A nanobody against a flavodoxin domain, change by change

A glutamate stands on one of the target's helices, a turn away from a hydrophobic isoleucine and just ahead of a small glycine-alanine loop. It marks the site studied here, on a flavodoxin domain-containing protein from a Candidatus Aminicenantes bacterium. All the structures and outcomes below were predicted by computer, and none was measured in a lab.

Target sequence: MRRRDFFKTSLLAGGSLILAEKSYGLKFFPHPSKHKWAVIFGTRYGSNRDAAIWISEGMGAVADVFDARENPDLSSFDYLIIGSGIYYGRIAEPLEALIKRNVSLFSKKVKAVFVVCGAGGTERANQYLDQLAKLCEAEPAAKRSFPGRITKRLLSPEDFKLLEEFYKKRNQPFEDYDNLIRKDCLQFGEEILKKVSG

Starting nanobody: QVKLEESGGGLVQAGRSLRLSCAASEHISSFALVGWFRQAPGKERESVAVIVVNLDKTSYADSVKGRFTISRDNAKKTLYLQMNSLKPEDTAVYYCAAKRLMGRGSFSWGQGTQVTVSS

Predicted structure:
């Protein structure tokens, strides 16, 4: 059993505490940043988790990555990146709830937003980026949508039924696909650092 | 809790070499970022060399490029810093550090090893 959970907490080793207090002074390579960053994602099937991880890797692994379902305390971060899947035209419910309970924090700190969805990479997805930015009451410096993926075996019975009906009405096959490209997420991470100057 | 333990520091003449080792309690591949940092007296801790693990991308501070090489041995759970052509300004306490992405990802730090470079 491979568990990454035992990696999650740095107890008060002297260096860890000092670093947390002075992180703004550390040089970071290849993309230096003096700020504490977090990426928070909402996902049902993992696409936005993968995108969030790859975005942080594109930032040189500087951003901590959180699942909105864990209701993380984000007060210690300087800048936030927010991403969601789109389900029935809406942001993932746990992320929406987290934002609504903390609007003042998000409006001050959100610097970038993203979505991973079927319309991702097209102008149609801009409406979802705008919804997410508006929900945060923020004007992000960077916004990007990414094409999504469907793995039929992973879908809840409810989502399977709705998607099956959707494709049937359009006379289109209901098939697995994966159009989410890691390199695009890495490049967005680089763009965020470049645009936010840090 | 991840444990990191540095070794290989000491007193060395300028122009000579040292190799630092960092023994980790886990495989290096389990981290998102690993690296060597240093802190000279009266100065802030600065990064020296880092690896973004899943990109296999290595980066160096300008002051050490061409002289220092970071490397890893995942099987031995060890991170290395080869320091060649040492200069007095390389004198510092050197720290091994590792970080994950998921969750609040503080760096885990070693206790540090002193490197002193004499003229």
């Amino acid at each position: 059993m491979r568990r990454r959970d035992f990696f999650k907490t740095s107890l008060l080793a002297g260096g860890s505490l000092i670093l947390a207090e002075k992180s703004y002074g550390l040089k970071f390579f290849p993309h230096p940043s003096k700020h504490k960053w977090a990426v928070i994602f909402g996902t049902r099937y993992g696409s936005n988790r993968d995108a969030a991880i790859w975005i942080s890797e594109g930032m040189g692994a500087v951003a901590d990555v959180f699942d909105a379902r864990e209701n993380p305390d984000l007060s210690s971060f300087d800048y936030l990146i927010i991403g969601s899947g789109i389900y029935y035209g809406r942001i993932a419910e746990p992320l929406e709830a987290l934002i609504k309970r903390n609007v003042s924090l998000f409006s001050k700190k959100v610097k970038a937003v993203f979505v991973v969805c079927g319309a991702g990479g097209t102008e149609r997805a801009n409406q979802y980026l705008d919804q997410l930015a508006k929900l945060c009451e923020a004007e992000p410096a960077a916004k990007r949508s990414f094409p999504g993926r469907i793995t039929k075996r992973l879908l809840s019975p409810e989502d399977f039924k709705l998607l099956e009906e959707f494709y049937k009405k359009r006379n289109q096959p209901f098939e697995d696909y994966d159009n989410l490209i890691r390199k695009d997420c890495l490049q967005f991470g680089e763009e965020i650092l470049k645009k936010v100057s840090g | 809790q991840v444990k990191l333990e540095e070794s290989g520091g000491g007193l060395v003449q300028a122009g000579r070499s040292l190799r630092l080792s960092c023994a980790a309690s886990e495989h290096i591949s389990s981290f998102a970022l690993v690296g060597w940092f240093r802190q000279a007296p009266g100065k802030e801790r600065e990064s020296v060399a880092v690896i973004v693990v899943n990109l296999d991308k290595t980066s160096y501070a300008d002051s050490v490029k061409g002289r220092f090489t970071i490397s890893r041995d995942n099987a031995k759970k060890t991170l290395y810093l080869q320091m060649n052509s040492l200069k007095p300004e390389d004198t510092a306490v050197y720290y091994c550090a590792a970080k994950r992405l998921m969750g609040r990802g503080s760096f885990s730090w070693g206790q540090g090893t002193q490197v002193t470079v004499s003229s």

Residues are numbered sequentially along each chain, without an antibody numbering scheme. At the start, the nanobody's CDR2 loop lay against that glutamate, target E57. Its CDR3 ran along the target strand holding D64 and V65, while its framework helped cover target F29. Each candidate was built from the best design so far, called the reference, and compared with it. All changes were made in the binder.

The first candidate combined S29D and A32M in CDR1 with N54R in CDR2. S29 had no lasting contact, A32 only grazed target A61, and N54 hydrogen-bonded to target E57 and, through its backbone, to target R182. Predicted affinity increased, and this design became the reference. In an adjusted pose, R54 formed a salt bridge with target E57, M32 lay against target S56, E57 and A61, and D29 stayed free. Binder L33 also reached target A61, though L101 lost some of its hold. Both the charge pair and the fuller packing could have helped, but this comparison could not divide the credit.

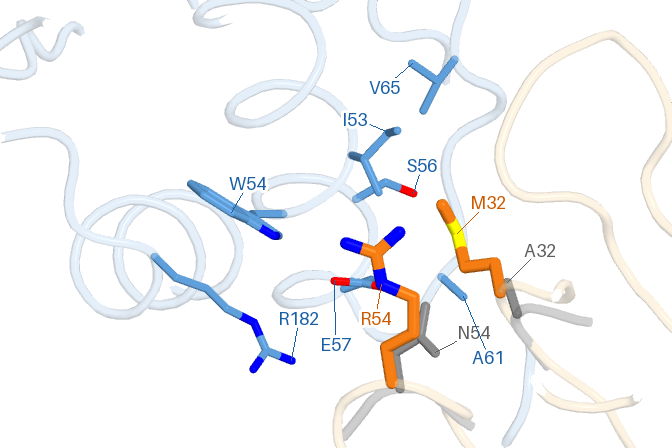
N54R and A32M near target S56, E57, A61 and R182, with old side chains in gray, new ones in orange and target residues in blue. Throughout, dashed lines are the polar contacts of just the one model drawn; a bond that most other predictions lack is treated as absent in the text.

Next came L33I, at the CDR1 leucine resting on target A61. The candidate scored far below the reference. Isoleucine still touched that alanine, so the contacts alone did not explain the drop. It branches closer to the backbone than leucine does, which may have disturbed the fit, and the pose did move.

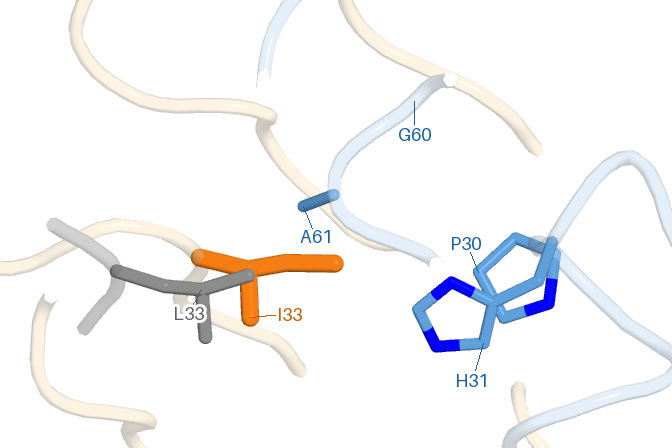
L33I beside target P30, G60 and A61.

V52L lengthened a CDR2 side chain that had packed against target E57 and G60. This version was predicted to bind better and took over as the reference. L52 kept the contact with target G60, and as the binder resettled, its K99 came to rest on target A61. Glycine has no side chain, so a slightly longer hydrophobic residue may cover that exposed backbone more snugly.

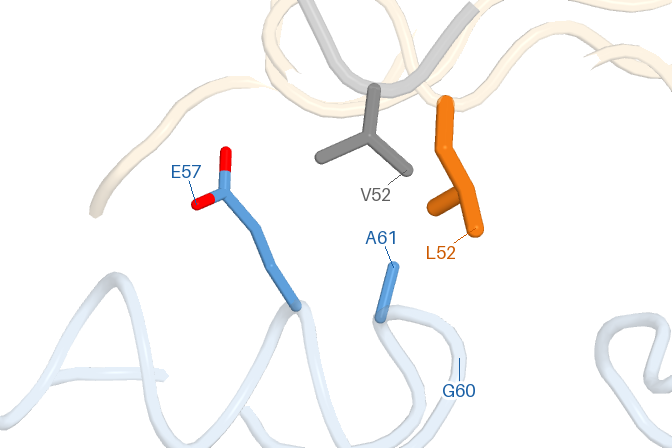
V52L with target E57, G60 and A61.

R54G removed the arginine side chain that lay along target E57 and paired with its charge. Predicted affinity decreased, and the change was dropped. Glycine preserved the backbone hydrogen bond to target R182, which needs no side chain. The lost packing and salt bridge with target E57 were the likely cost.

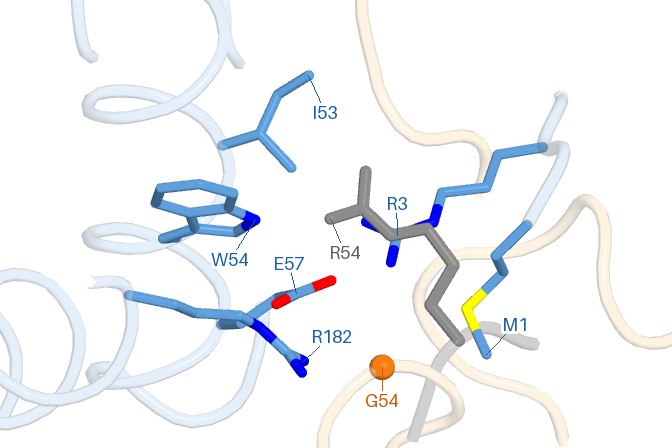
R54G near target E57 and R182.

Another candidate joined R54K to two CDR3 changes, L101F and G103V. R54 had paired with target E57, L101 had leaned on target I53, and G103 had made a backbone-to-backbone hydrogen bond with target V65. The result was expected to be a much weaker binder, and it could not be placed reliably on the target. Lysine retained the positive charge, so crowding from the larger CDR3 residues was a plausible cause, although no change was tested alone here.

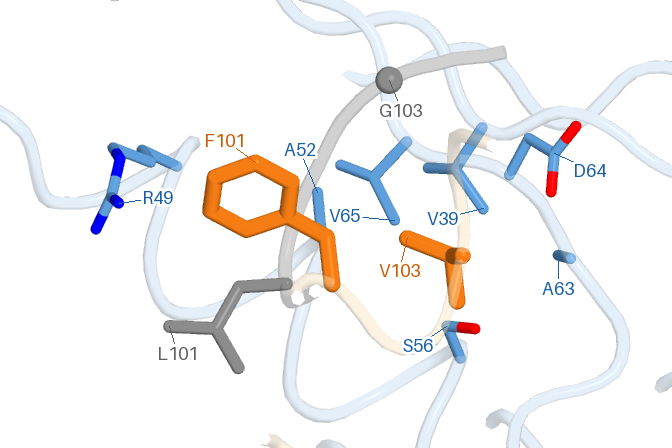
G103V and L101F overlaid on the reference pose, near target R49, S56, D64 and V65.

R54G was then combined with M102I and F107W in CDR3. Besides the arginine's bridge to target E57, this involved M102, nestled among target F41, R49, I53, V65 and F66, and F107, which touched target F29. The combination scored below the reference. The salt bridge disappeared, I102 kept most of the methionine's neighbors but not target F66, and W107 found no steady partner. Since R54G alone had produced a similar decline, the other two changes could not be clearly blamed.

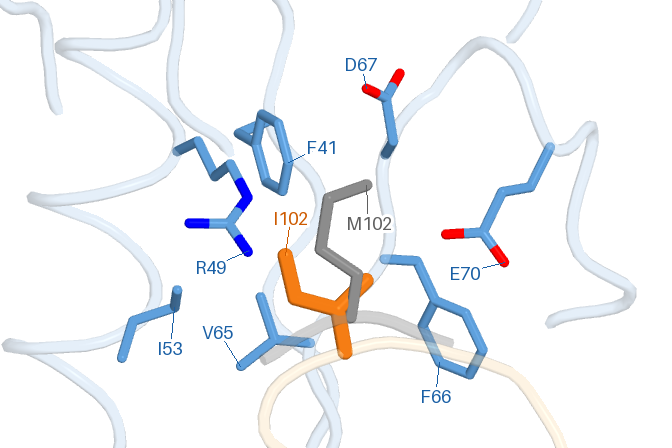
M102I among target F41, R49, I53, V65 and F66.

G103R put a long, charged side chain on the glycine whose backbone bonded to target V65. Predicted affinity fell sharply, and no dependable pose emerged. When two backbones come this close, there may be little room for a side chain, and glycine can also adopt angles that other residues find difficult. Either explanation would fit the earlier candidate containing G103V.

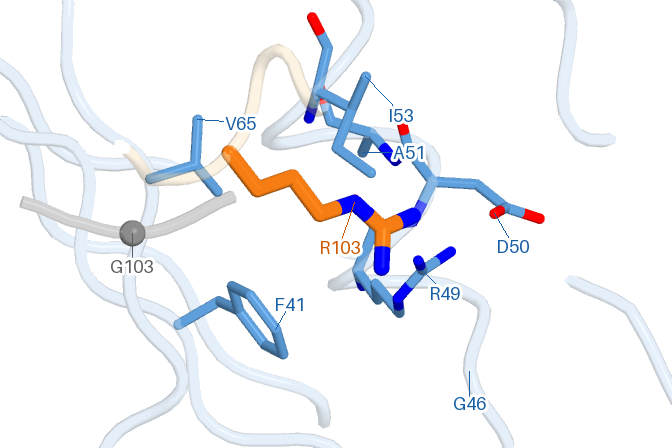
G103R overlaid on the reference pose, near target F41, R49, I53 and V65.

F107Y added a hydroxyl to the CDR3 ring that touched target F29. The candidate scored about level with the reference, which was retained. Y107 had no consistent target contact, while binder R104 picked up target F77. The original ring contact apparently contributed little, or its loss was offset.

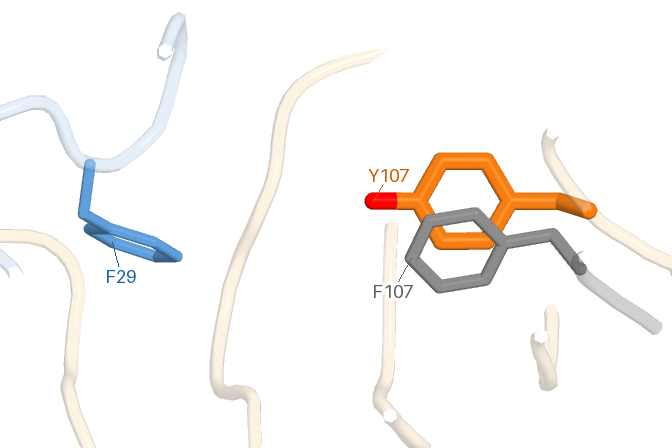
F107Y and target F29.

G105N gave a side chain to another CDR3 glycine, whose backbone had hydrogen-bonded to target D64. It was expected to be a stronger binder and became the new reference. N105 itself made no lasting contact. The pose shifted, binder K99 gained a hydrogen bond to the backbone of target A63, and binder M102 and R104 gave up some contacts. That exchange did not clearly explain the gain, though asparagine may have favored a better loop shape.

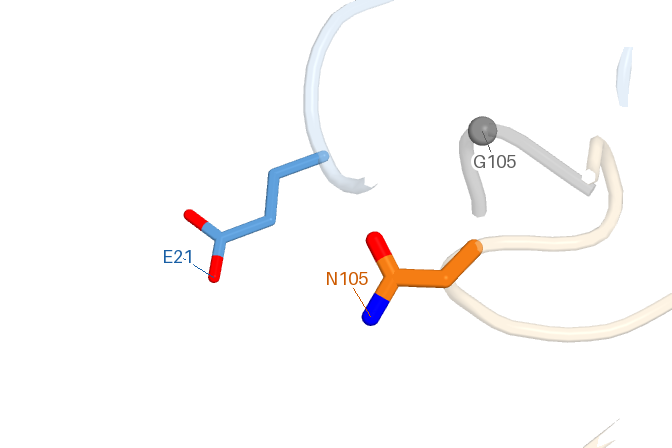
G105N near target E21, with the earlier binder overlaid on the new pose.

L33G stripped away the leucine side chain that sat on target A61. The design was predicted to bind far worse. G33 merely brushed target F29, and binder L52 slipped off target G60, despite some new packing elsewhere. This suggested that the leucine helps seat its neighbors over the target's small loop.

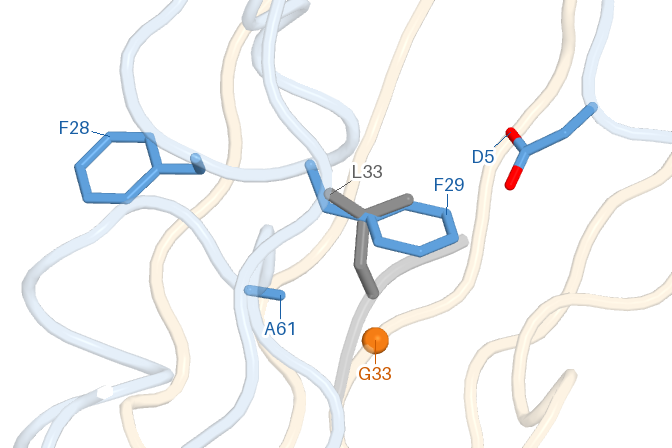
L33G with target F28, F29 and A61.

M32N, R54W and M102I were tried together. M32 had covered target S56, E57 and A61, R54 had bridged to target E57, and M102 had packed against target F41, R49 and V65. This candidate scored far below the reference and had no trustworthy pose. It shortened a hydrophobic side chain into a polar one, traded a charge for a bulky ring and added a branch in CDR3, and any of these could have contributed.

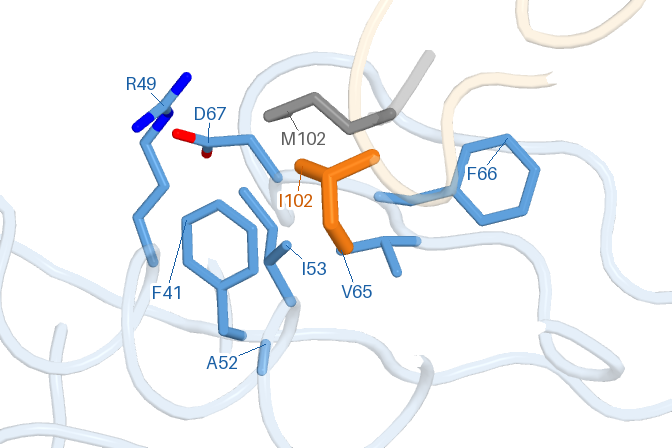
M102I overlaid on the reference pose, among target F41, R49, I53 and V65.

M102D replaced only the methionine lying against target F41, R49 and V65. Predicted affinity dropped steeply, and the complex could not be modelled with confidence. An aspartate might seem a natural partner for target R49, but it is short and costly to strip of water. Beside a phenylalanine and a valine, a hydrophobic side chain was probably worth more than a possible charge pair.

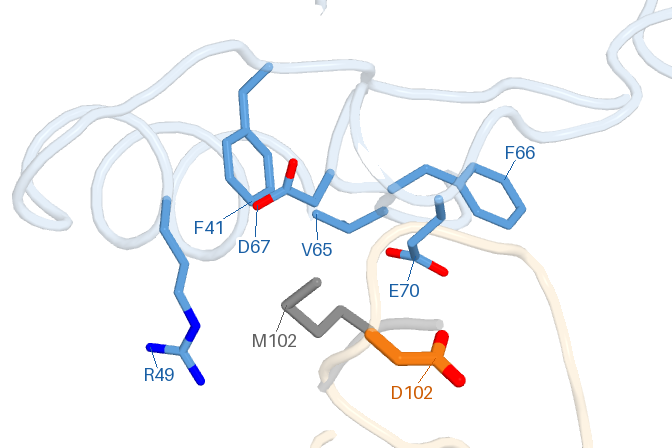
M102D overlaid on the reference pose, near target F41, R49, V65 and D67.

R54N restored the starting residue in place of the arginine paired with target E57. The candidate was expected to be a far weaker binder. N54 hydrogen-bonded to that glutamate and kept the backbone bond to target R182, but the salt bridge was gone, and binder K99 lost its bonds to the backbone of target A61 and A63. This single reversal supported the idea that arginine had contributed to the first candidate's gain.

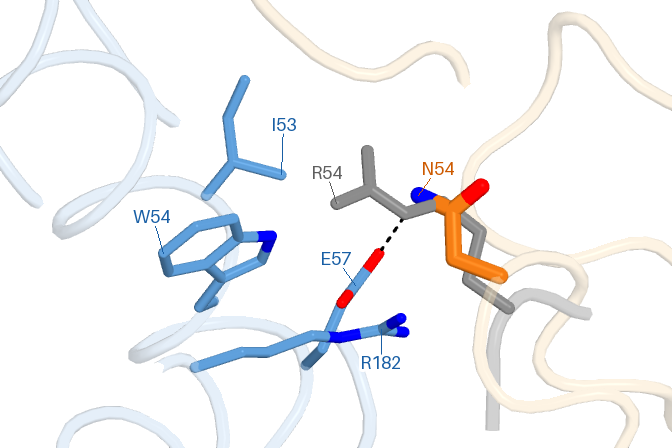
R54N near target E57 and R182.

R54Q swapped the same arginine, with its bridge to target E57, for a neutral amide longer than asparagine. It was predicted to bind much worse. Q54 packed against target E57 and made backbone hydrogen bonds to it and to target R182, so simply reaching the glutamate seemed insufficient without a positive charge. The contacts did not reveal why glycine had cost less, though it was tested on an earlier reference.

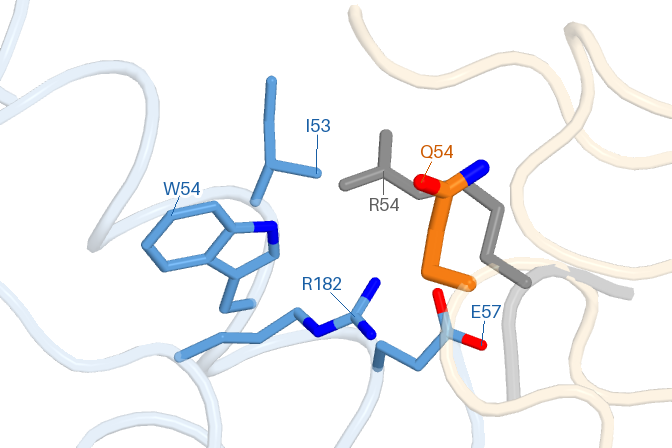
R54Q beside target I53, E57 and R182.

S59R enlarged a CDR2 serine that only skimmed target F29 and P30. The design scored below the reference. R59 packed against both residues, and binder S106 gained a hydrogen bond to target D64, so more contact did not bring a better prediction. A charged group may have been poorly suited to this nonpolar patch, or the shifted pose may have fitted less well.

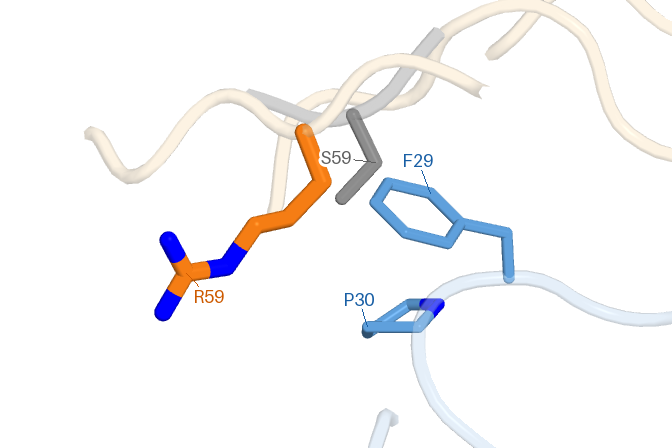
S59R with target F29 and P30.

R54M, S59G and G103R came as a set, altering the salt bridge to target E57, the light touch on target F29 and P30, and the backbone bond to target V65. Predicted affinity decreased greatly, with no reliable placement on the target. G103R had done the same by itself on an earlier reference, so little could be learned about the other two changes.

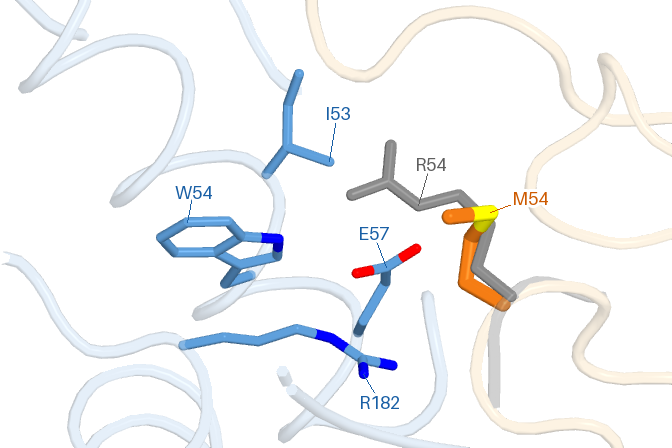
R54M overlaid on the reference pose, near target E57 and R182.

L52Y introduced an aromatic ring where leucine rested on target G60 and A61. This candidate was expected to bind far more weakly. Y52 stayed on target G60 but lost target A61 as the binder moved. Taken with the earlier valine, this suggested a size preference, in which leucine fills the space and tyrosine is too bulky or too polar.

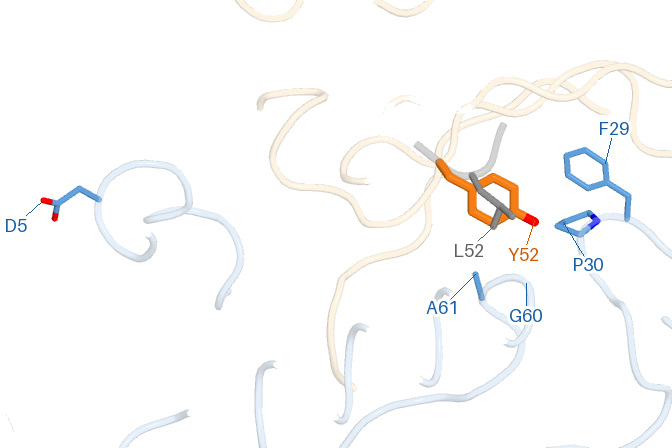
L52Y near target F29, G60 and A61.

L33N exchanged the leucine on target A61 for a polar residue of similar outline. It scored well below the reference, a large loss. N33 packed against target F29 instead, binder L52 left target G60, and binder R54 lost its salt bridge to target E57. Together with the isoleucine and glycine results, this implied that the position needs both leucine's shape and its hydrophobicity.

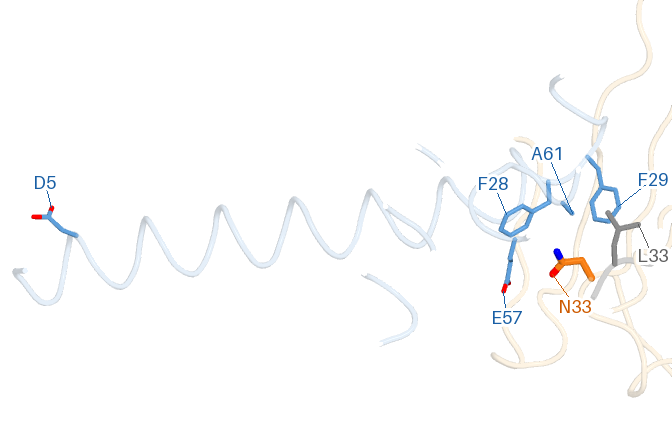
L33N with target F29, E57 and A61.

The best design overall was the one completed by G105N, which also carried S29D, A32M, V52L and N54R. It was predicted to bind far better than the starting nanobody, with a confidently modelled interface.

Final nanobody: QVKLEESGGGLVQAGRSLRLSCAASEHIDSFMLVGWFRQAPGKERESVAVILVRLDKTSYADSVKGRFTISRDNAKKTLYLQMNSLKPEDTAVYYCAAKRLMGRNSFSWGQGTQVTVSS

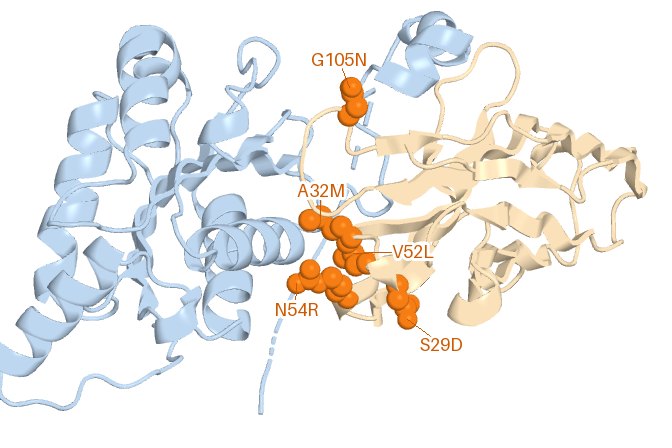
The whole final complex, with the target in pale blue, the binder in pale orange and side chains that differ from the start as orange spheres.

For this target, the predictions favored a positive charge facing E57, supplied by binder R54, with hydrophobic packing nearby. Over target G60 and A61, they favored leucines at binder positions 33 and 52. Binder M32 added cover there and on the helix, although its benefit was never isolated. Along the target strand, the preferred arrangement had hydrophobic M102 against target F41 and V65, G103 allowing the backbones to meet, and asparagine at binder position 105, probably acting indirectly. Binder K99 paired with target D64 throughout the gains, but was never varied.

The predictions argued against a neutral residue at binder position 54, an acid at 102, a bulky side chain at 103 or 52, arginine at 59, and every replacement tried at 33. They favored side chains that matched the local charge and available space over those that merely added contact.